Side-chain requirements for a minibinder against a Photobacterium TIGR02444 family protein

A surface that mixes greasy and charged side chains poses a double problem: a binder must shield the first from water without burying the second unpaired. The largely helical site considered here, on a TIGR02444 family protein from Photobacterium, is of this kind, with aromatic and aliphatic residues set among lysines, arginines and carboxylates. All structures and binding effects described here are computed, and however plausible, none has been measured.

Target sequence: MPTANTFEQHAFAHQAFWDFSYDHYFKADVEAACLALQTFHHGSVNFALLMLWLDSQHVILSADQRHRLQQSLQPTDGLLQDYRAMRRALKPQLDDAGYQQLKDFELKVERQQQHDLIAHLNQMTLQAVTPDEPATNLARYCQSIGALALMDKLLAR

Starting binder, 73 residues: DDIASFSSALNGDLKNEFKKLVSYLARFFGGGPRRFPRRLERFFDRVRRRRADADDDDSDNSFFARIRSRRKQ

Computed backbone of the complex, before any changes:
């Protein structure tokens, strides 16, 4: 194990990822790109945001590491799709307070997804790119789901 | 079974929040707590079959927009 080539790794904090995600999501056309990613490419917004965040920190994931992180979302991604469909179908039958309760719980599940990603990430031995090299986690993810056209908007360009 | 699968995927704190939500829906749809999982299962089944690309393209579908409306100062 070549420890001399491994950068000093600090544990990633879920709150930092959440704060980054919230701040970035409302830039320019990022929200619209995230909805397109979710709707038309069956992608995960939380995963795309994690890829972007790791790129900003010059961390590069191997294909196997990316796959393992994606698998950690499988228990909740399908269920969230069903939950969202149920929420939309119930909207006409609920008052504003009831519909807000459905939205609030949905958001709590989405926060748990970020916590799960960070927990798995902190169990990995990660590699840094040099300062001169772009990290490419988001590009590789978007390529894998056919969403490269969304890159400029996801990057808030 | 989808309700049971959804509940089992949740951590302890979320499971408690889900139970609170389930209790709320039970009152709204006229069922007691014991009838509530079946009524909720029927709603999940109905919603899945109706799975809509329903165009309610307002902020309700936005990932974080729900937070922004609550955090308005």
């Amino acid at each position: 194990m070549p420890t001399a080539n491994t950068f000093e790794q600090h544990a990633f904090a879920h709150q930092a990822f959440w704060d980054f995600s919230y701040d970035h999501y409302f830039k320019a056309d990022v929200e619209a790109a995230c909805l397109a990613l979710q709707t038309f490419h069956h992608g995960s917004v939380n995963f795309a945001l994690l890829m972007l965040w790791l790129d900003s920190q010059h961390v590069i994931l191997s294909a196997d590491q990316r796959h393992r992180l994606q698998q950690s979302l499988q228990p909740t991604d399908g269920l969230l799709q069903d939950y969202r469909a149920m929420r939309r179908a119930l909207k006409p039958q609920l008052d504003d307070a009831g519909y807000q309760q459905l939205k609030d719980f949905e958001l709590k599940v989405e926060r748990q997804q970020q916590h799960d990603l960070i927990a798995h990430l902190n169990q990995m031995t990660l590699q840094a790119v040099t300062p001169d090299e772009p990290a490419t986690n988001l590009a590789r993810y978007c390529q894998s789901i056919g969403a490269l056209a969304l890159m400029d908007k996801l990057l808030a360009r | 079974d989808d309700i049971a699968s959804f509940s089992s995927a949740l951590n302890g704190d979320l499971k408690n929040e889900f139970k609170k939500l389930v209790s709320y829906l039970a009152r709204f749809f006229g069922g007691g707590p014991r009838r509530f999982p079946r009524r909720l299962e029927r709603f999940f089944d109905r919603v899945r079959r109706r799975r809509a690309d329903a165009d309610d393209d307002d902020s309700d579908n936005s990932f974080f927009a729900r937070i922004r409306s609550r955090r308005k100062q």

Each mutant is made from, and compared with, the best design so far, called the parent. Replaced residues always belong to the binder, and the partners they contact belong to the target.

The first mutant, I67W, alters a helix 4 isoleucine that rests on the target's Trp18, Tyr22 and Leu107. The replacement is computed to be favorable and is carried forward. Tryptophan keeps those partners and adds Ser21, Tyr25 and Phe26, probably because its broad indole ring covers more of this aromatic patch than a short branched chain can.

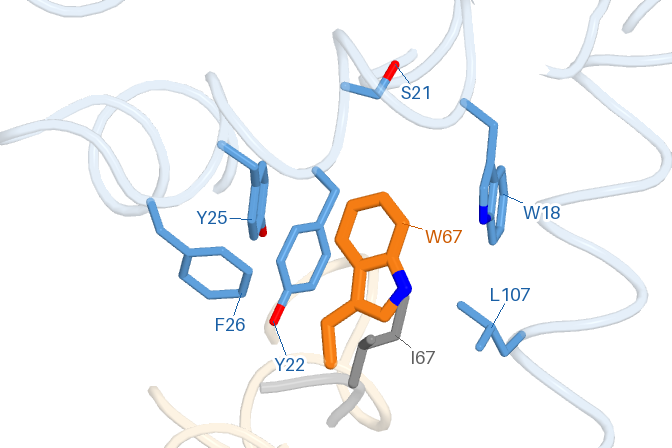
I67W beside target Trp18, Ser21, Tyr22, Tyr25, Phe26 and Leu107, with the old side chain gray, the new one orange and target residues blue. The close-ups each come from a single predicted structure, whose polar contacts are dashed; the text goes by what most predictions agree on, which may be fewer bonds.

In E17P+R48L, Glu17 of helix 2 gives up a contact with Phe105 and a salt bridge to Lys108, while Arg48 of helix 3 only grazes Asp82. The pair is expected to hurt greatly. No reliable binding pose emerges. Proline cannot form the salt bridge and tends to break helices, which makes it the likelier, though unproven, cause.

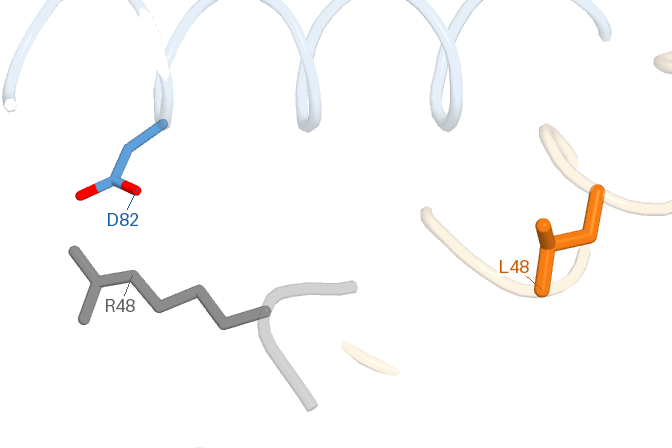
R48L near target Asp82, with the mutant laid onto the parent's pose.

L10A+D56E changes two loop residues: Leu10, which lies against Leu79 and Phe105, and Asp56, which pairs with Arg88. This mutant is predicted to bind more weakly. Its placement is uncertain, so lost nonpolar cover at position 10 is only a possible explanation.

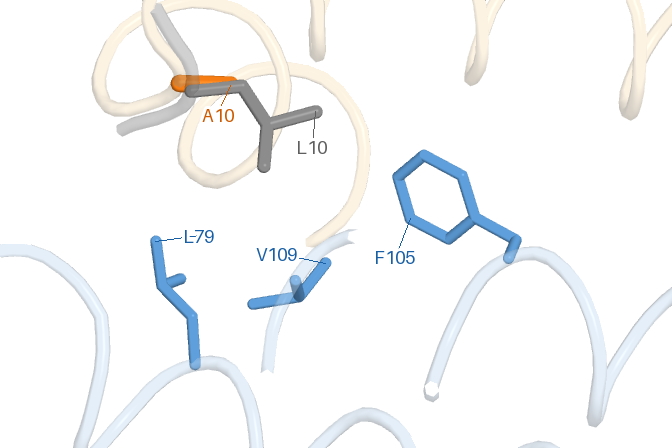
L10A with target Leu79, Phe105 and Val109.

Leu14 of helix 2 sits among the target's Phe105, Lys108, Val109 and Gln112, and Val47 of helix 3 meets Ala85. Making both aromatic, in L14F+V47Y, is computed to be strongly unfavorable. The model settles on no dependable arrangement; either ring might be too bulky for its place.

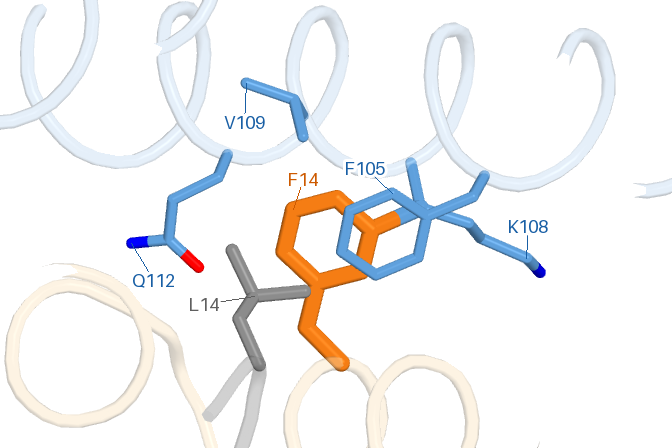
L14F amid target Phe105, Lys108, Val109 and Gln112.

F43A+D56E+F63Q replaces Phe43, which touches Ala89 and Leu90 from helix 3; Asp56, the partner of Arg88; and the loop residue Phe63, which lies against Val45, Asn46, Leu80, Arg84 and Glu110. The combination is expected to help and becomes the parent. Ala43 still reaches Leu90, and Glu56 makes no lasting contact. Gln63 keeps Val45 and Glu110, hydrogen-bonds to Gln113, and moves its backbone hydrogen bond from Tyr25 to Gln38. An amide may suit this partly polar recess, although the credit cannot be divided.

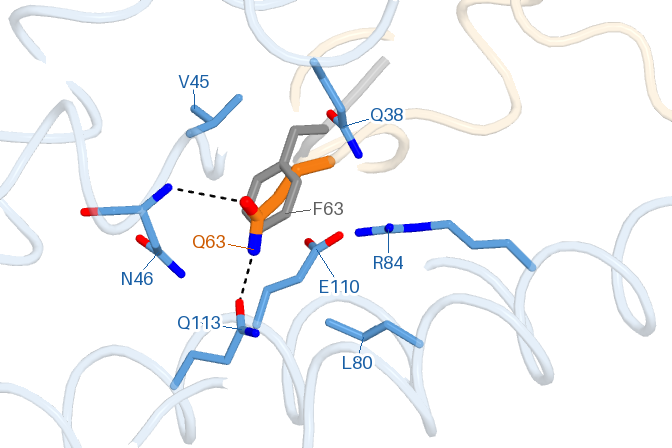
F63Q with target Gln38, Val45, Arg84, Glu110 and Gln113.

F6I+L14F alters Phe6, which spans Leu79, Tyr83 and Phe105 from helix 1, together with Leu14, now against Lys108, Val109 and Gln112. Binding is predicted to be much weaker. Ile6 retains only Leu79, and Phe14 exchanges Val109 for Phe105. The new ring at position 14 apparently does not compensate for the one removed at position 6, and may itself fit poorly.

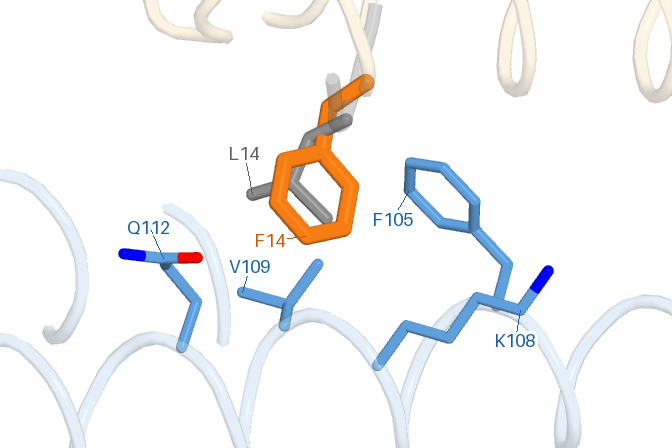
L14F alongside target Phe105, Lys108, Val109 and Gln112.

A9I+E17R+V47I involves Ala9 of helix 1, next to Leu79; Glu17, next to Phe105 and paired with Lys108; and Val47, next to Ala85. The set is computed to be highly unfavorable. No trustworthy pose is available, but arginine would put a positive charge beside the target's lysine. Like proline earlier, it removes an ion pair.

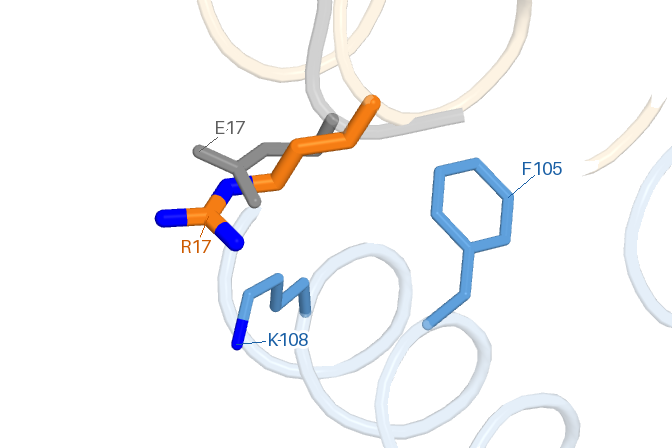
E17R near target Phe105 and Lys108.

F6L+L21M again takes the ring away from Leu79, Tyr83 and Phe105, and also changes Leu21, which contacts Gln101, Leu102 and Phe105 from helix 2. These replacements are expected to hurt. Met21 keeps the leucine's partners and adds Tyr83, whereas Leu6 holds only Leu79. The shrinking contacts point to position 6, without clearing methionine.

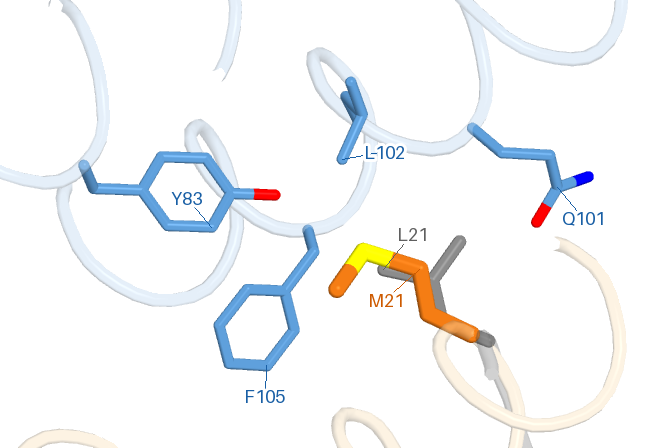
L21M with target Tyr83, Gln101, Leu102 and Phe105.

Three leucines change in L14M+L25Q+L40N: Leu14 against Lys108, Val109 and Gln112, Leu25 of helix 2 against Gly98 and Leu102, and Leu40 of helix 3 against Met86. The mutant is predicted to bind far more weakly. It has no well-defined pose. Polar amides at positions 25 and 40 would be costly to bury against nonpolar partners, and might also loosen the binder's fold.

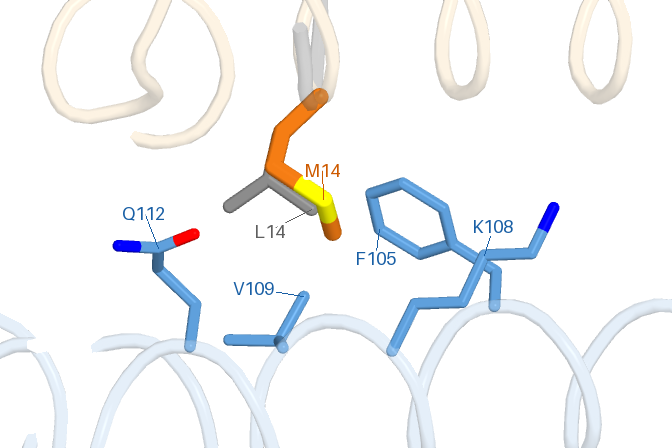
L14M among target Phe105, Lys108, Val109 and Gln112.

F28R+R39M+S59E concerns residues with little hold on the target. Phe28 of helix 2 has no persistent partner, Arg39 of helix 3 brushes Leu90 and Gln93, and the loop's Ser59 skims Leu35. The change is computed to be favorable, and all three replacements are retained. Arg28 forms a salt bridge with Asp95, and Met39 settles onto Leu90 and Gln93. These better chemical matches presumably outweigh any repulsion between Glu59 and the target's nearby Glu31.

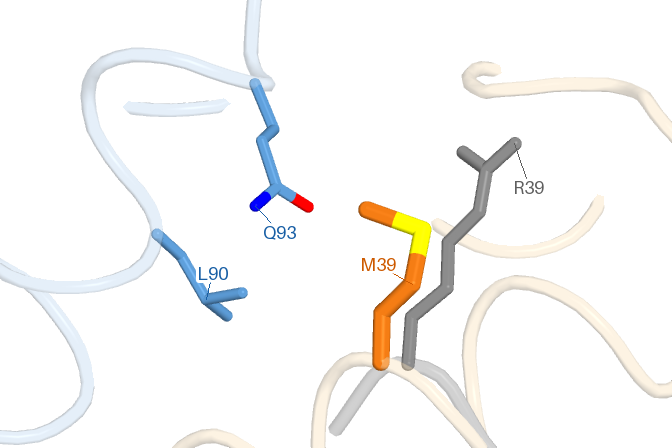
R39M beside target Leu90 and Gln93.

A9W+L21A+F64K enlarges Ala9 beside Leu79, shortens Leu21 beside Gln101, Leu102 and Phe105, and replaces the loop's Phe64, which nestles among Trp18, Tyr25, Val45, Leu49, Leu107 and Glu110. It is expected to hurt severely. Trp9 adds Pro75, but Ala21 keeps only Gln101, and Lys64 lies instead by Tyr25 and Phe26, pairing with Glu31. A salt bridge seems a poor exchange for so much nonpolar contact.

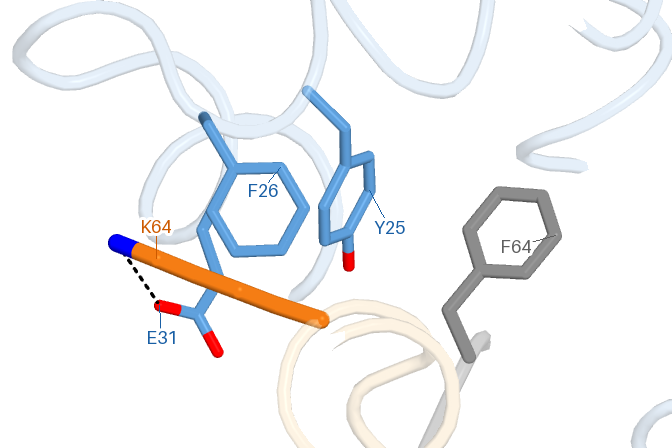
F64K with target Tyr25, Phe26 and Glu31, the parent laid onto the mutant's pose.

In A9Q+R66A, the residues replaced are Ala9, on Leu79, and Arg66 of helix 4, which lies along Lys103 and Leu107 and pairs with Asp104. Tighter binding is predicted, so this becomes the parent. Gln9 stays on Leu79, Ala66 stays on Lys103 and Leu107, and the binder's Arg70 takes over the bridge to Asp104. Removing a long cation beside the target's lysine may ease crowding and repulsion while preserving the ion pair.

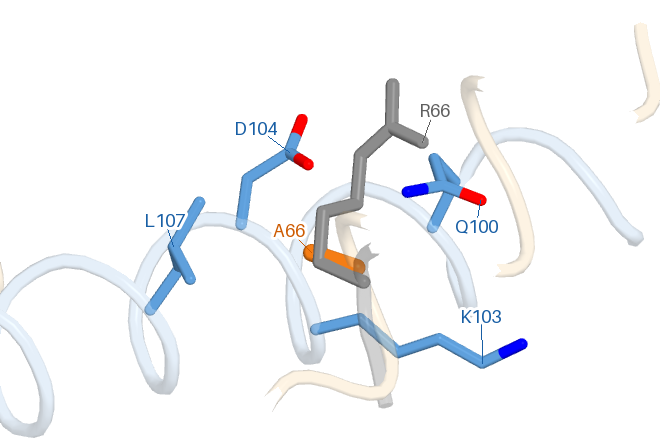
R66A with target Gln100, Lys103, Asp104 and Leu107.

F29I+E56L replaces Phe29, which leans on Gln93 and Leu94, and Glu56, which scarcely reaches Thr39. The pair is expected to help and is kept. Ile29 has only a glancing contact with Leu94, but Leu56 rests on Thr39 and hydrogen-bonds to it through the backbone. An uncharged residue may let the loop lie closer, although neither replacement is tested alone.

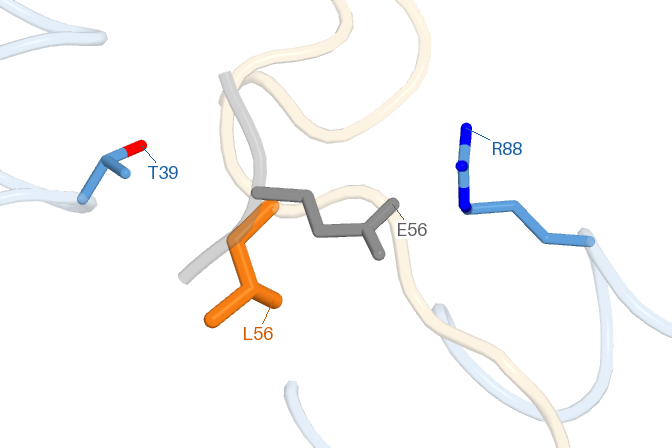
E56L near target Thr39 and Arg88.

F6Q+Q63T+A65R changes Phe6, on Leu79, Tyr83 and Phe105; Gln63, on Val45 and Glu110 and hydrogen-bonded to Gln113; and Ala65 of helix 4, on Lys103. The result is computed to be very unfavorable. Thr63 trades the Gln113 bond for bonds to Gln38 and Arg84, Arg65 brings its charge against Lys103, and Gln6 loses all steady contact. Uncovering the nonpolar patch at position 6 is a likely contributor.

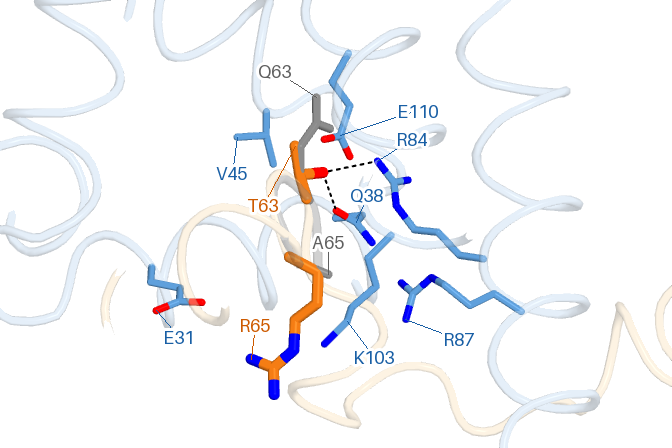
Q63T and A65R with target Gln38, Val45, Arg84, Lys103 and Glu110.

F44V+F64L removes two rings, that of Phe44 against Met86 on helix 3 and that of Phe64 against Trp18, Tyr25, Leu49, Leu107 and Glu110. Much weaker binding is predicted. Val44 keeps Met86 and adds Ala85, while Leu64 gains Val45 but loses Trp18, Leu49 and Leu107. Lysine at position 64 loses those same partners, suggesting that this pocket needs the size and shape of a ring as well as hydrophobicity.

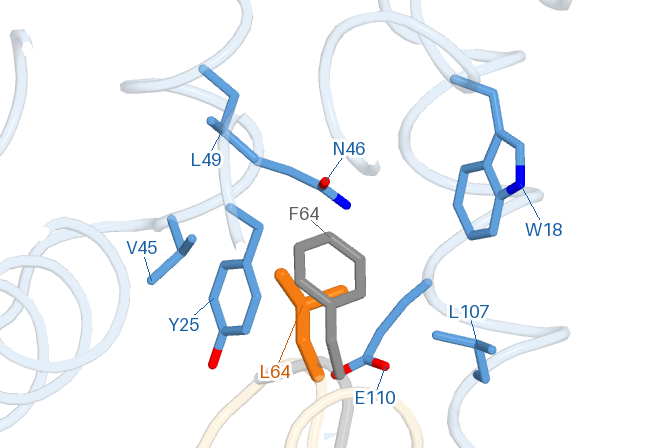
F64L with target Trp18, Tyr25, Val45, Leu49, Leu107 and Glu110.

L10F+A66V adds bulk at Leu10, now touching Phe105, and at Ala66, touching Lys103 and Leu107. It is expected to hurt badly. Phe10 reaches Leu79 and Val109 as well, and Val66 keeps the alanine's partners, but the binder's Phe6 loses Phe105 and its Asn11 loses a hydrogen bond to Gln112. The new ring may displace its neighbors, and β-branched valine suits a helix less well than alanine.

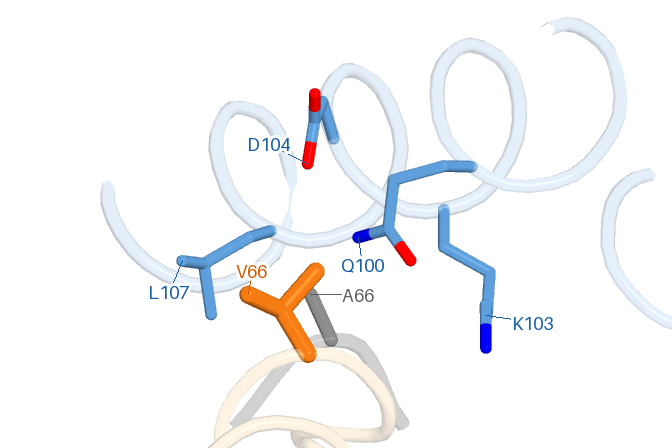
A66V beside target Gln100, Lys103, Asp104 and Leu107.

L21Y+E59Q+D60I alters Leu21, on Gln101, Leu102 and Phe105; Glu59, barely in reach of Leu35; and the loop's Asp60, which forms salt bridges with Arg87, Arg88, Lys91 and Lys103 and a hydrogen bond with Tyr99. This is computed to be strongly unfavorable. Tyr21 loses Leu102, Gln59 merely grazes Arg88, and Ile60 finds no stable partner. Leaving the basic cluster without its central carboxylate is probably the main cost.

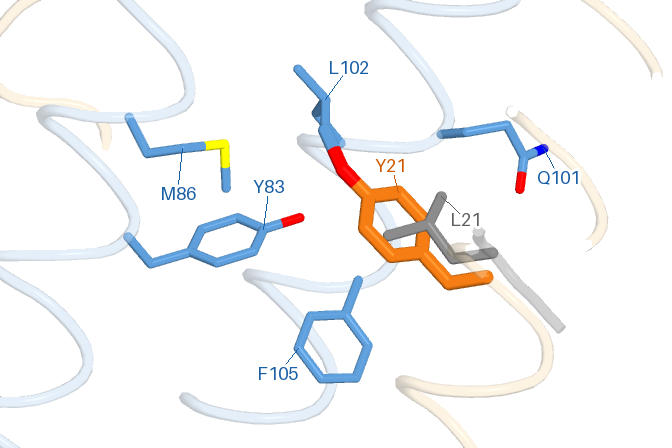
L21Y with target Tyr83, Met86, Gln101, Leu102 and Phe105.

R71K exchanges a helix 4 arginine that lies on Tyr22 and Phe26 and hydrogen-bonds to the tyrosine. It is computed to be about neutral, and the parent stands. Lysine keeps only Phe26, so the interaction with Tyr22 from this position appears to contribute little.

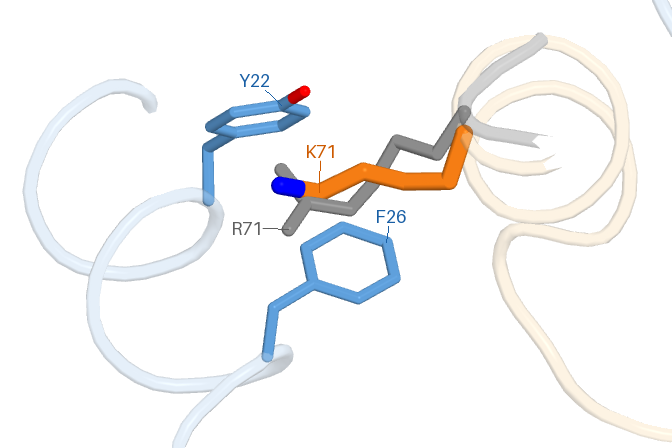
R71K near target Tyr22 and Phe26.

F6Y+A43H+W67N replaces Phe6, on Leu79, Tyr83 and Phe105; Ala43, on Met86 and Leu90; and Trp67, on Trp18, Ser21, Tyr22, Tyr25, Phe26 and Leu107. The mutant is predicted to bind much more weakly. Tyr6 hydrogen-bonds to the backbone of Leu79 but loses Phe105, His43 loses Met86, and Asn67 touches only Tyr22. The last loss fits the earlier gain from tryptophan, though the penalty may be shared.

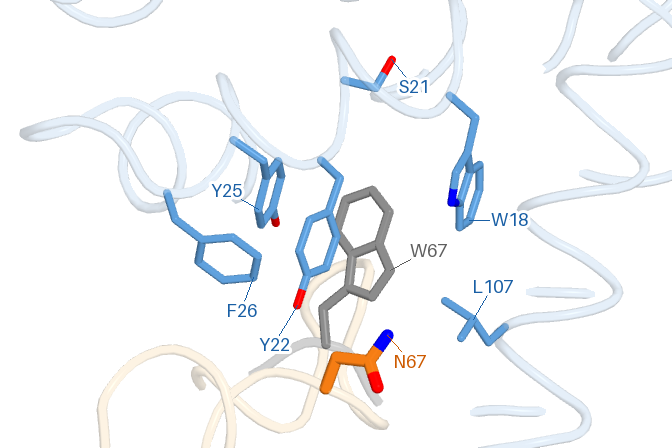
W67N with target Trp18, Ser21, Tyr22, Tyr25, Phe26 and Leu107.

The best design is therefore the parent reached with F29I+E56L, carrying A9Q+F28R+F29I+R39M+F43A+D56L+S59E+F63Q+R66A+I67W relative to the start. It is predicted to bind far more tightly than the starting binder, and its interface is modelled with confidence.

Final sequence: DDIASFSSQLNGDLKNEFKKLVSYLARRIGGGPRRFPRMLERAFDRVRRRRADADLDDEDNSQFAAWRSRRKQ

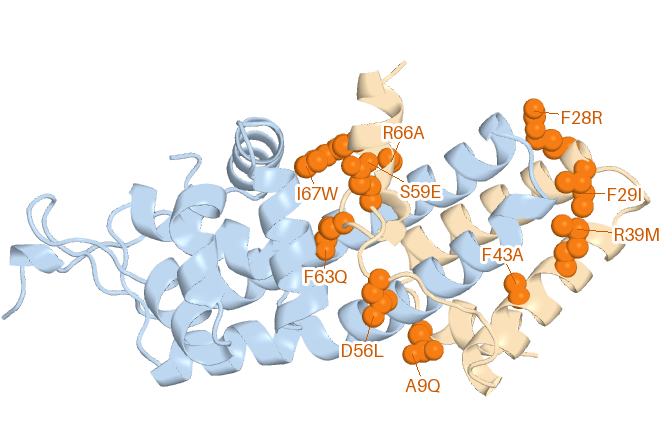
The whole final complex, with the target pale blue, the binder pale orange and side chains that differ from the start as orange spheres.

The predictions favor a binder with large aromatic side chains at three positions. Trp67 covers the target's patch around Trp18, Tyr22, Tyr25 and Phe26, and is the only improvement isolated by a single replacement. Phe64 fills the neighboring pocket lined by Leu49 and Leu107. Phe6 spans Leu79, Tyr83 and Phe105, and every substitute tried there, even tyrosine, loses Phe105. The binder's leucines at 10, 14, 21 and 25 follow the target helix bearing Leu102, Phe105 and Val109, while Met39, Leu40, Ala43 and Phe44 cover the target's Met86 and Leu90.

Around these nonpolar contacts, the predictions favor matched charges: the binder's Asp60 in the basic cluster around Arg87 and Lys91, Glu17 opposite Lys108, and arginines at 28 and 70 opposite Asp95 and Asp104. They also accommodate glutamine at binder position 63, leucine at 56 and alanine at 66, while 71 accepts either arginine or lysine. Most of these preferences are inferred from combined replacements. On that evidence, the changes to avoid are shrinking the aromatic anchors, making the leucines bulkier, smaller or polar, putting proline in helix 2, and removing or reversing the charges that face the target's basic residues.